# Designing a minibinder for a bacterial HIT domain protein

The target, a bacterial HIT domain-containing protein: MNKPCLICERVTLSKNGQNPYFIHEFEHSIFVIGDHQFHRGYSLILLKQHIRELHELPPGIQSALFQEVMLAGKALVNAFNPWKMNYACYGNDEPHIHWHLFPRYESDPDRKANPWHHVSEFKHHLITSQTAQNLAHKVTEHLSLLITR

The starting binder, 67 residues long: SSSAEAMALWLQLQAQMDADAAANGIDEDEDEVSIESLEKYMSPEAKELLEQLEEVTGDGVFFLIGQ

In silico complex, binder last:
């Protein structure tokens, strides 16, 4: 059932070529740069369909989606060289399946805490559409190397 | 407030932040993302849009701040 939600809107903008945060369209998901960059390289994997729960997906799609997340994570590692990646799938604010991909750095404040430890600071690290496109291009270049090999 | 209203505000905020950066001569080099530099160049118009977005979504950087 298609109903309005912020993730559905972002998916639509991405498919129409109107999302400056767009990195890549996988078979089941859209890969995008995050709105805030407190954690440099923060990105998301957005399921194309409005489905609430990972376990509601057919098993083949569960596996394919996870492989898309892993490929996105590897592109981020290559682009940003983080100390560690954090991967999260919650959906309490937007109950549409999406994964958060947070590159983490040794220089991060409270680097062993989860990414939302500093959530109050995220709005102070918004980026312009141009910066989003620059980051997206950087990640796309690294992703292209992974796909074409 | 609806998801369409939040998306419209987000698009307006993005356009305004782009205009503010250009007006201040900000060089957005692909290899350098300044976490704080763009915030200090936000115009009153951009700040107003962020406040409106926060009101609609509860935090201004809608679903991507939350979980």
């Amino acid at each position: 059932m298609n109903k309005p939600c912020l993730i559905c809107e972002r998916v639509t903008l991405s498919k129409n070529g109107q999302n400056p945060y767009f990195i890549h369209e996988f078979e089941h998901s859209i890969f995008v740069i995050g709105d805030h960059q407190f954690h440099r390289g923060y990105s998301l994997i957005l399921l194309k369909q409005h489905i609430r729960e990972l376990h509601e997906l057919p098993p083949g799609i569960q596996s394919a989606l996870f492989q898309e997340v892993m490929l996105a994570g590897k592109a981020l590692v290559n682009a940003f060289n983080p100390w560690k990646m954090n991967y999260a799938c919650y959906g309490n604010d937007e109950p549409h399946i999406h994964w958060h991909l947070f590159p983490r750095y040794e220089s991060d404040p409270d680097r062993k805490a989860n990414p939302w430890h500093h959530v109050s600071e995220f709005k102070h690290h918004l980026i312009t559409s141009q910066t989003a496109q620059n980051l997206a291009h950087k990640v796309t270049e690294h992703l292209s190397l992974l796909i074409t090999r | 407030s609806s998801s369409a209203e939040a998306m419209a505000l987000w698009l307006q905020l993005q356009a305004q932040m782009d205009a503010d950066a250009a007006a201040n001569g900000i060089d957005e080099d692909e290899d350098e993302v300044s976490i704080e530099s763009l915030e200090k160049y936000m115009s009153p118009e951009a700040k107003e849009l962020l406040e409106q977005l926060e009101e609609v979504t509860g935090d201004g950087v809608f679903f991507l701040i939350g979980q």

The binder's first helix lies across target Leu6, Arg10, Leu13 and Tyr21 and reaches Ser129. A long acidic loop follows the target from His124 to Asn134, and a second helix touches target Lys123 and Leu126. The binder's tail runs past target Asp35 toward Tyr90 and Trp116.

Nothing here is measured: every structure and effect is a prediction. Each design makes swaps in the baseline, the best binder so far, and is compared with it.

## The tail and the first helix

We begin with p.Asp59Glu + p.Ile65Leu. Asp59 has no steady partner, while the backbone of Ile65 hydrogen-bonds to target Trp116. With these installed, the binder is predicted to be equivalent. Glu59 stays free, and Leu65 loses the bond and only grazes target Asp35 and Tyr42, so that bond seems dispensable here.

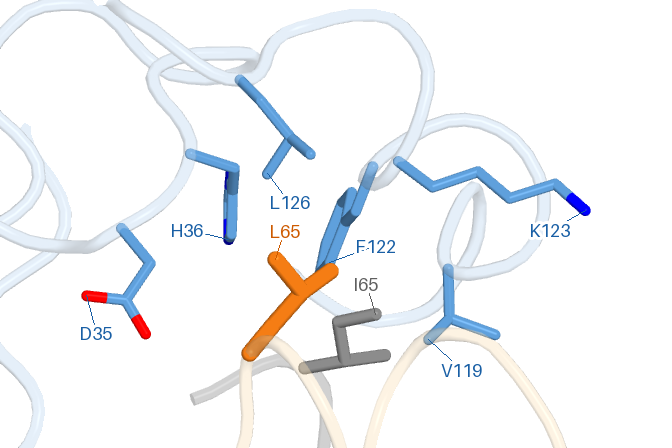
The p.Ile65Leu swap near target Asp35, His36 and Phe122, with the old side chain gray, the new one orange and target residues blue. Only one of the repeated predictions is pictured each time, with dashes for its possible hydrogen bonds; the description keeps to bonds found in a majority of the models.

Next is p.Gln14His + p.Glu30Asp. Gln14 hydrogen-bonds to target Tyr21 and Ser129, and Glu30 brushes target Asn134 and His137. The target is expected to find this an unchanged partner. His14 keeps the Tyr21 bond and trades Ser129 for the target's Ile127 backbone, plausibly an even exchange. Asp30 holds nothing steadily.

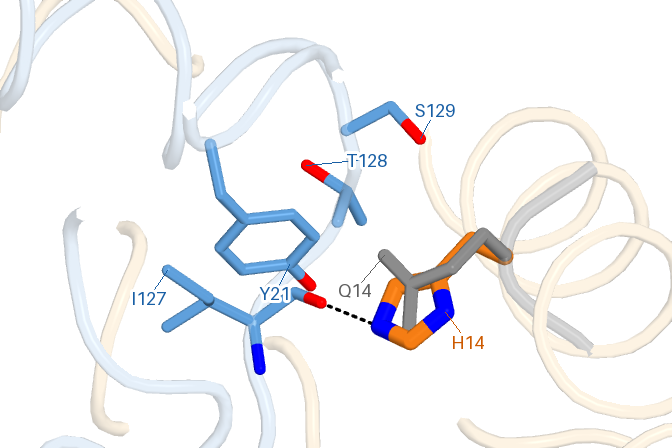
The p.Gln14His swap among target Tyr21, Ile127, Thr128 and Ser129.

In p.Asp18Tyr + p.Phe63Tyr + p.Leu64Glu, the outgoing Asp18 bonds to target Ser129 and Gln130, Phe63 rests on target Ile7 and Arg10, and Leu64 on target Asp35. As modeled, binding is unaffected. The pose shifts: Tyr18 bonds to target Thr128, and the backbones of Tyr63 and Glu64 to target Arg10 and Asp35. New contacts apparently offset the old.

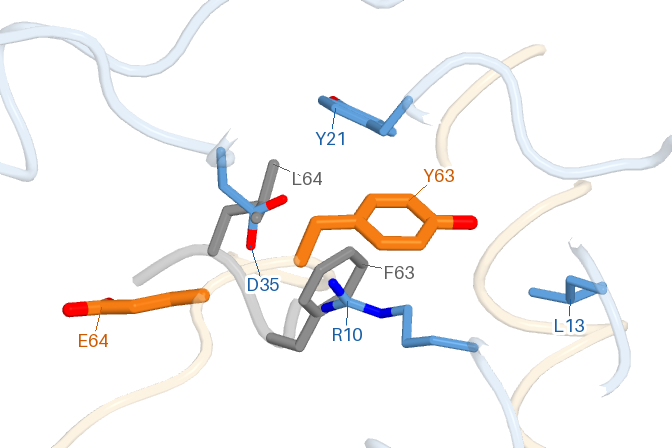
The p.Phe63Tyr + p.Leu64Glu swaps near target Arg10, Tyr21 and Asp35, with the old binder laid onto the new pose.

The lone swap p.Leu11Val shortens a side chain that just reaches target Leu13. This design matches the baseline in predicted binding. Val11 has no steady contact, but there was probably little to lose.

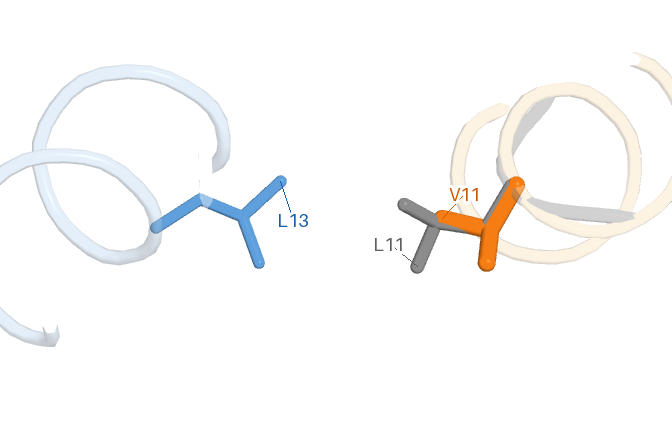
The p.Leu11Val swap beside target Leu13.

## The acidic loop and the tail

With p.Val33Ile + p.Ile35Tyr + p.Glu39Arg we enter the loop, where Val33 skims target Leu135, Ile35 leans on target His125 and Glu39 hydrogen-bonds to target His124. Computed affinity is about the same. Ile33 packs against target Thr131 and Leu135, and Tyr35 bonds to the target's Gln37 backbone. Arg39 touches His124 without the hydrogen bond, which may cancel those gains.

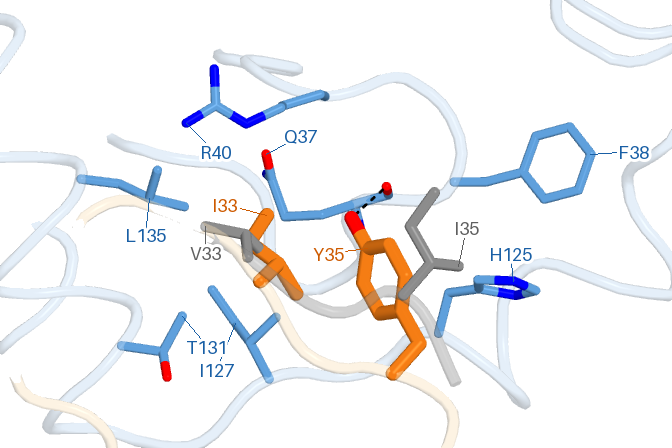
The p.Val33Ile + p.Ile35Tyr swaps near target Gln37, His125, Thr131 and Leu135.

Then comes p.Glu36Ala + p.Val61Ile + p.Ile65Leu. Glu36 grazes target His125, Val61 is free, and Ile65 has its backbone bond to target Trp116. The model makes this an equivalent binder. Ile61 reaches target Phe122 and Leu126, while Leu65 gives up the bond to lie on target Gly34, Asp35 and Leu44. The tail seems to have several comparable resting places.

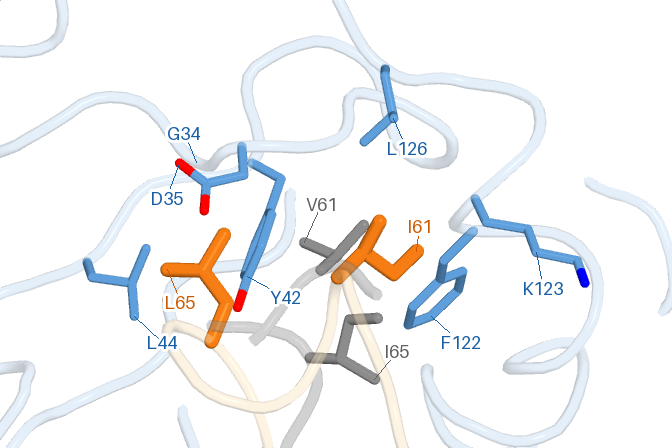
The p.Val61Ile + p.Ile65Leu swaps near target Asp35, Leu44, Phe122 and Leu126, with the old binder laid onto the new pose.

The design p.Asp59Ser + p.Phe63Tyr + p.Leu64Pro replaces the unengaged Asp59, the phenylalanine on target Ile7 and Arg10, and the leucine on target Asp35. The target should find it neither tighter nor looser, by prediction. Tyr63 bonds to target Arg10 and Asp35, but Ser59 and Pro64 hardly engage, and binder Gln67 loses its bond to target Asp93. Again, this looks like a trade.

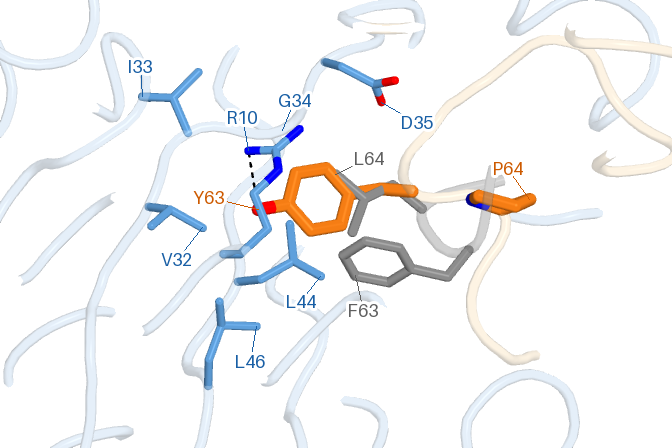
The p.Phe63Tyr + p.Leu64Pro swaps near target Arg10, Gly34, Asp35 and Leu44.

The swap p.Glu28Arg reverses the charge of a residue that hydrogen-bonds to target Thr128 and Thr131 and, through its backbone, to Asn134. In the model it impairs binding, and no reliable pose emerges. Arginine presumably cannot replace a carboxylate that accepts hydrogen bonds from the threonines.

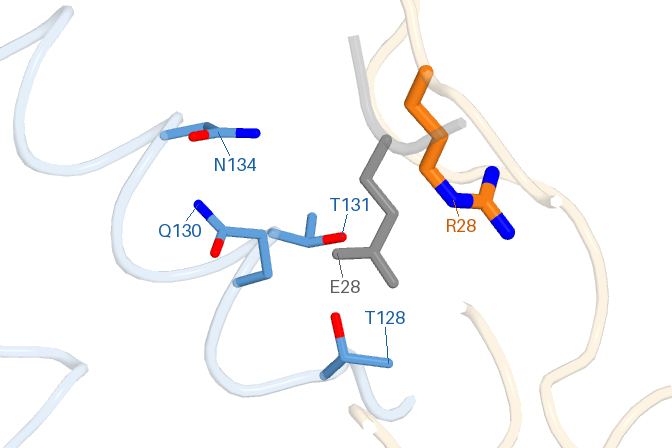
The p.Glu28Arg swap near target Thr128, Gln130, Thr131 and Asn134.

Further along, p.Glu32Asp shortens an acid with no steady partner. The design is computed to match the baseline. Asp32 is equally unattached, as one might expect of a conservative change away from the target.

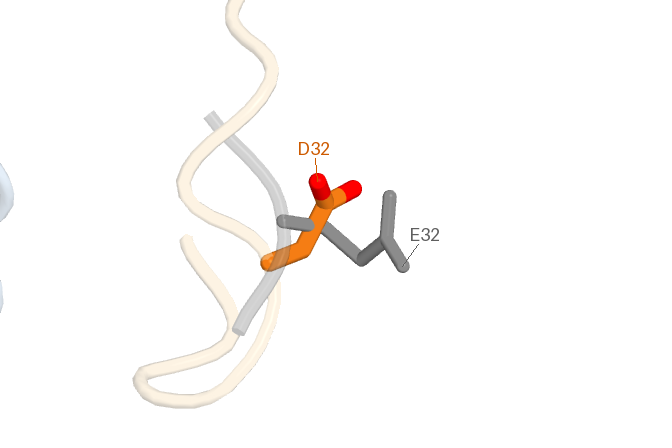
The p.Glu32Asp swap, with no target residue close enough to draw.

In p.Glu28Lys + p.Leu50Phe + p.Phe63Leu, the original residues meet the target's threonine pair, Leu126, and Ile7 and Arg10, respectively. Predicted affinity is lower, and the binder cannot be placed with confidence. The three swaps cannot be separated, but the arginine result makes a positive charge at position 28 the likeliest cause.

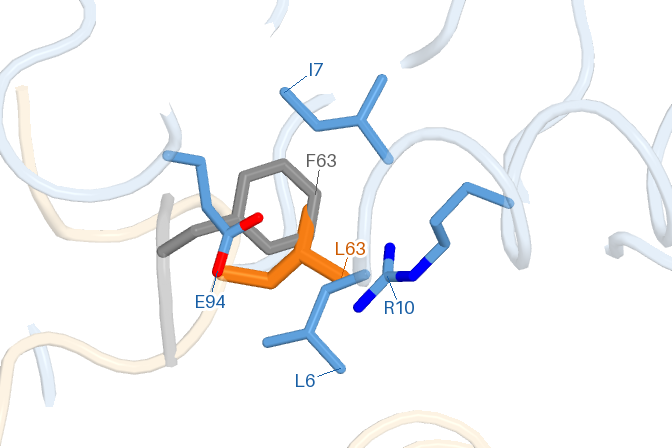
The p.Phe63Leu swap near target Leu6, Ile7, Arg10 and Glu94.

## Around target Ser129, Arg40 and Arg10

Now take p.Gln14Val + p.Ile35Leu, replacing the glutamine bonded to target Tyr21 and Ser129 and the isoleucine on target His125. With these installed, the binder is predicted to be superior, and it becomes the baseline. Val14 packs against Tyr21 and Ser129, Leu35 only skims His125, and binder Leu11 settles on target Leu13. A compact nonpolar group may fit here without the cost of stripping water from an amide, though neither swap is tested alone.

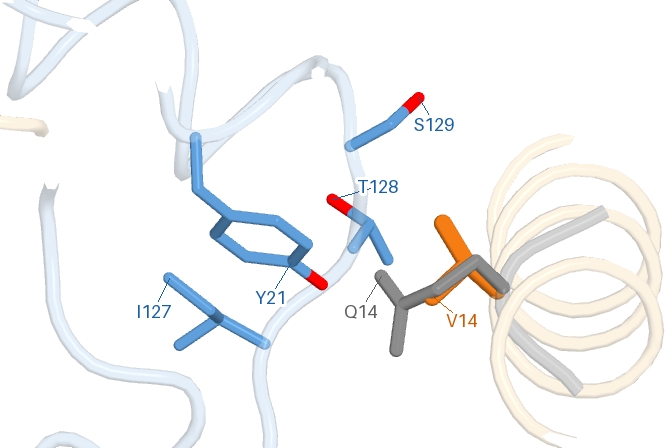
The p.Gln14Val swap among target Tyr21, Ile127, Thr128 and Ser129.

On this baseline, p.Glu32Asp + p.Phe63Tyr changes two residues without steady contacts. The target is expected to find it an unchanged partner. Asp32 forms a salt bridge with target Arg40, and Tyr63 meets target Lys123. The contacts do not explain why nothing is gained.

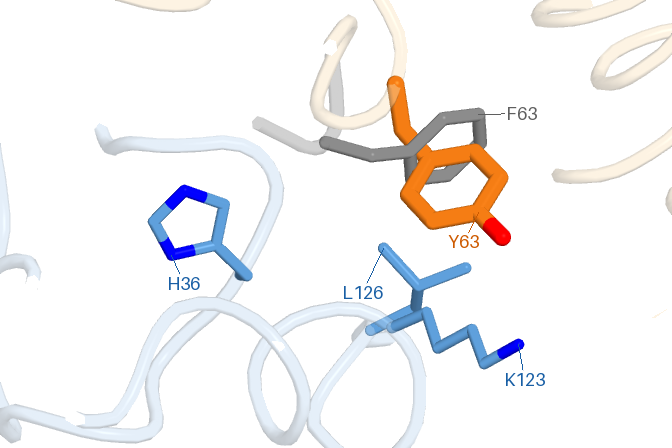
The p.Phe63Tyr swap near target His36, Lys123 and Leu126.

For p.Glu30Ile + p.Ile65Val + p.Gly66Ser, Glu30 starts on target Asn134, Ile65 bonds to target Trp116, and Gly66 grazes target Asp93, His100 and Trp116. Modeled binding is unaffected. Ile30 extends to target Leu135 and Lys138, Val65 adds target His36 and Phe122, and the Ser66 backbone bonds to His100. More contact, it seems, need not mean a better binder.

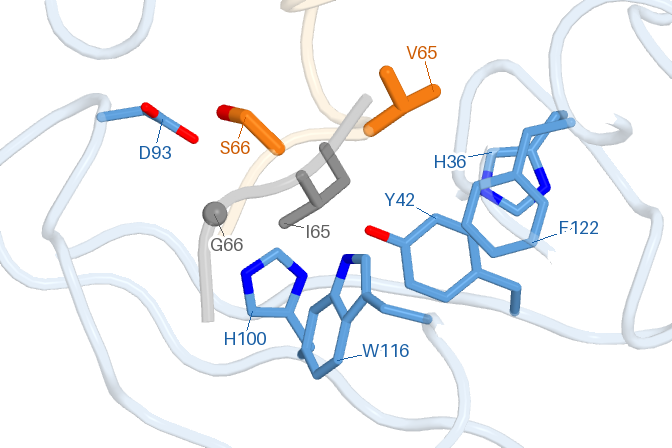
The p.Ile65Val + p.Gly66Ser swaps near target His36, Asp93, His100, Trp116 and Phe122.

The design p.Glu32Gly + p.Phe63Tyr + p.Leu64Phe alters three residues that currently hold nothing steadily. It outperforms the baseline in predicted binding, and all three swaps are carried forward. The Gly32 backbone bonds to target Thr131, and binder Asp31 gains a salt bridge to target Arg40. Phe64 packs against target Arg10 and Tyr42, while Tyr63 makes only glancing contact. Glycine may let the loop bend into place, but the credit belongs to the set.

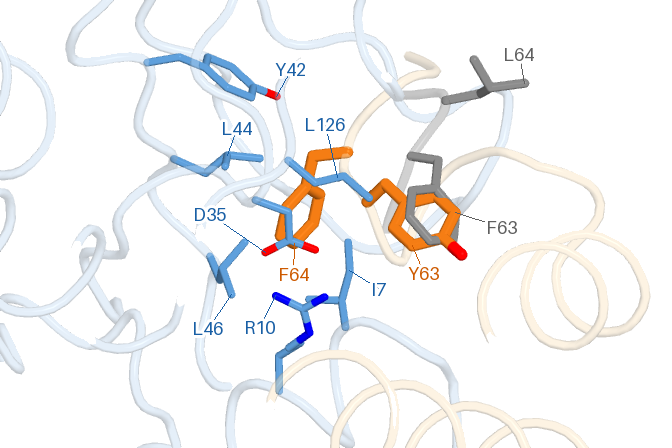
The p.Phe63Tyr + p.Leu64Phe swaps near target Arg10, Asp35 and Tyr42, with the old binder laid onto the new pose.

## The two helices and the tail

In p.Leu50His + p.Val61Ala, Leu50 starts against target Leu126 and Val61 brushes target Leu6. Computed affinity is lower. His50 scarcely reaches Leu126, Ala61 has no steady contact, and binder Glu54 loses its salt bridge to target Lys123. Reduced hydrophobicity may be responsible, although earlier designs lost the Leu50 contact or that bridge without penalty.

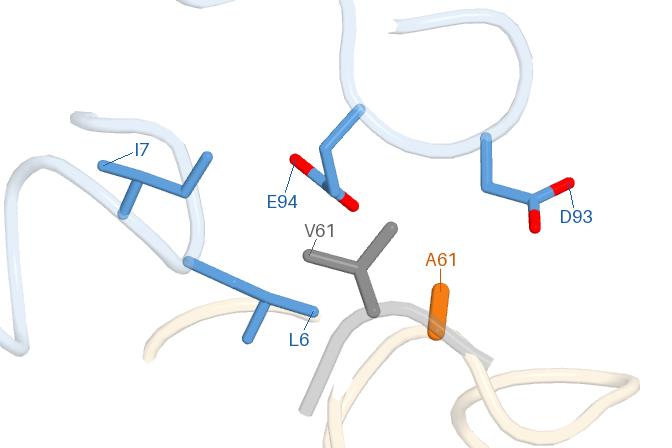
The p.Val61Ala swap near target Leu6, Ile7, Asp93 and Glu94.

Next, p.Met17Leu + p.Asp31Glu + p.Tyr63Phe replaces the methionine on target Leu126, the aspartate bridging target Arg40 and Lys138, and the tyrosine grazing target Arg10 and Asp35. The prediction is an inferior binder. Leu17 leaves Leu126, Phe63 packs on Asp35 and Leu126, and Glu31 keeps only the Lys138 bridge. The longer acid may be poorly spaced for both charges, though its effect is not isolated.

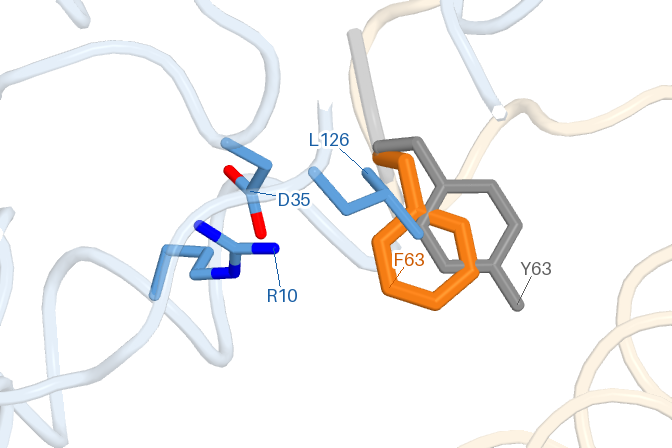
The p.Tyr63Phe swap near target Arg10, Asp35 and Leu126.

With p.Ser3Asp + p.Ala21Gln + p.Phe64Val, the outgoing Ser3 touches target Cys5 and Leu6, Ala21 skims target Thr128, and Phe64 lies on target Arg10 and Tyr42. The target is predicted to find this an unchanged partner. Gln21 bonds to Thr128, perhaps offsetting Asp3's approach to the like charge of target Glu94 and Val64's lost packing.

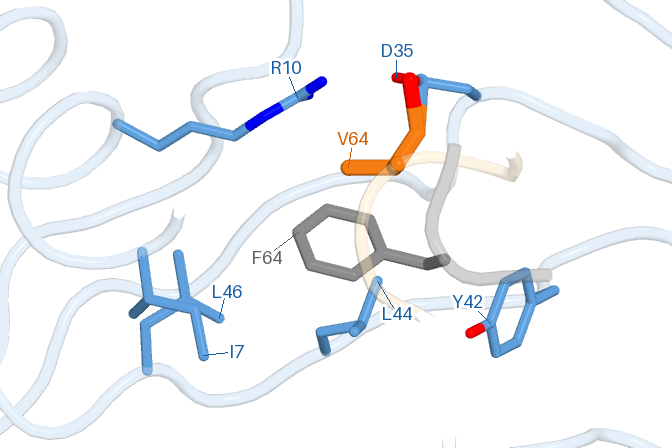
The p.Phe64Val swap near target Arg10, Asp35 and Tyr42.

On its own, p.Phe64His puts a polar ring in place of the one on target Arg10 and Tyr42. Binding appears unaffected in the model. His64 lies against target Val119 and Phe122 instead, suggesting that the phenylalanine's particular contacts are replaceable.

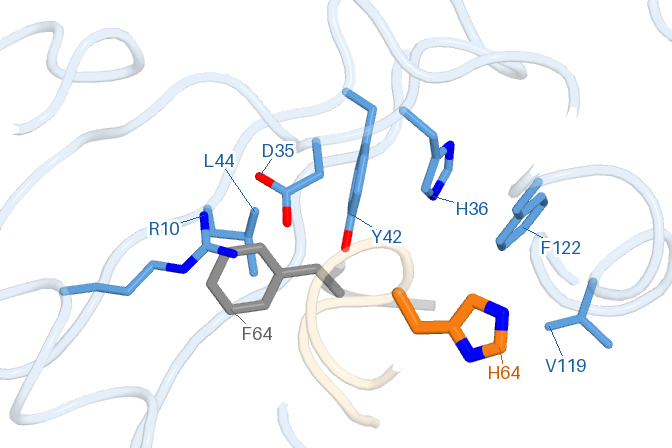
The p.Phe64His swap near target Arg10, Tyr42, Val119 and Phe122.

The swap p.Leu13Ala trims a first-helix residue with no steady target contact. This design outperforms the baseline in predicted binding and is kept. Ala13 makes no contact either, but binder Leu11 gains target Pro20 and binder Asp18 bonds to the target's Gln130 backbone. Binder Met17 and Glu54 release target Leu126 and Lys123. The effect is presumably indirect, with helix-friendly alanine letting the helix seat differently.

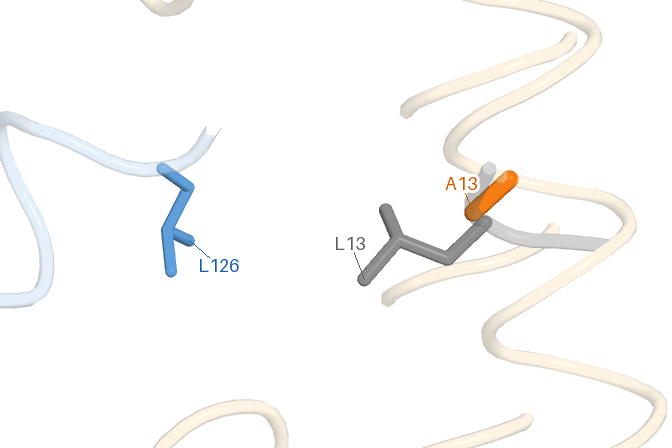
The p.Leu13Ala swap, with target Leu126 nearby.

## The interface as a whole

That last design is the best overall, with a confident interface and far better predicted binding than the start. It carries p.Leu13Ala + p.Gln14Val + p.Glu32Gly + p.Ile35Leu + p.Phe63Tyr + p.Leu64Phe.

Its sequence: SSSAEAMALWLQAVAQMDADAAANGIDEDEDGVSLESLEKYMSPEAKELLEQLEEVTGDGVFYFIGQ

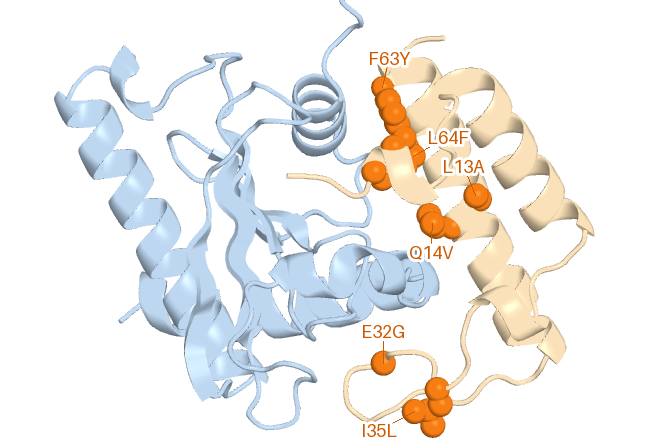
The final complex, with the target pale blue, the binder pale orange and side chains that differ from the start as orange spheres.

The predictions favor a first helix that lays nonpolar Met7 and Leu11 over target Arg10, Leu13 and Pro20. It sets a compact Val14 against target Ser129, uses Asp18 to bond to the target backbone there, and has a small residue at binder position 13.

In the loop they favor short acids, with Asp29 and Asp31 facing target Arg40 and Asp31 also reaching target Lys138. Beside these sit a flexible Gly32 and nonpolar Val33 and Leu38, the latter two on target Leu135 and Leu126. Binder Glu39 bonds to target His124.

The tail is more forgiving. Aromatics at binder positions 62 to 64 cover target Lys123, Leu6 and Arg10, Ile65 lies on target Phe122, and Gln67 packs on target Tyr90 and Trp116 while its backbone pairs with target Asn92 and Asp93.

The clearest thing to avoid is a positive charge at binder position 28, even though Glu28 is not among the final contacts. With less certainty, since the swaps came in groups, the predictions also favor keeping Met17 and Asp31 as they are and retaining hydrophobic side chains at positions 50 and 61.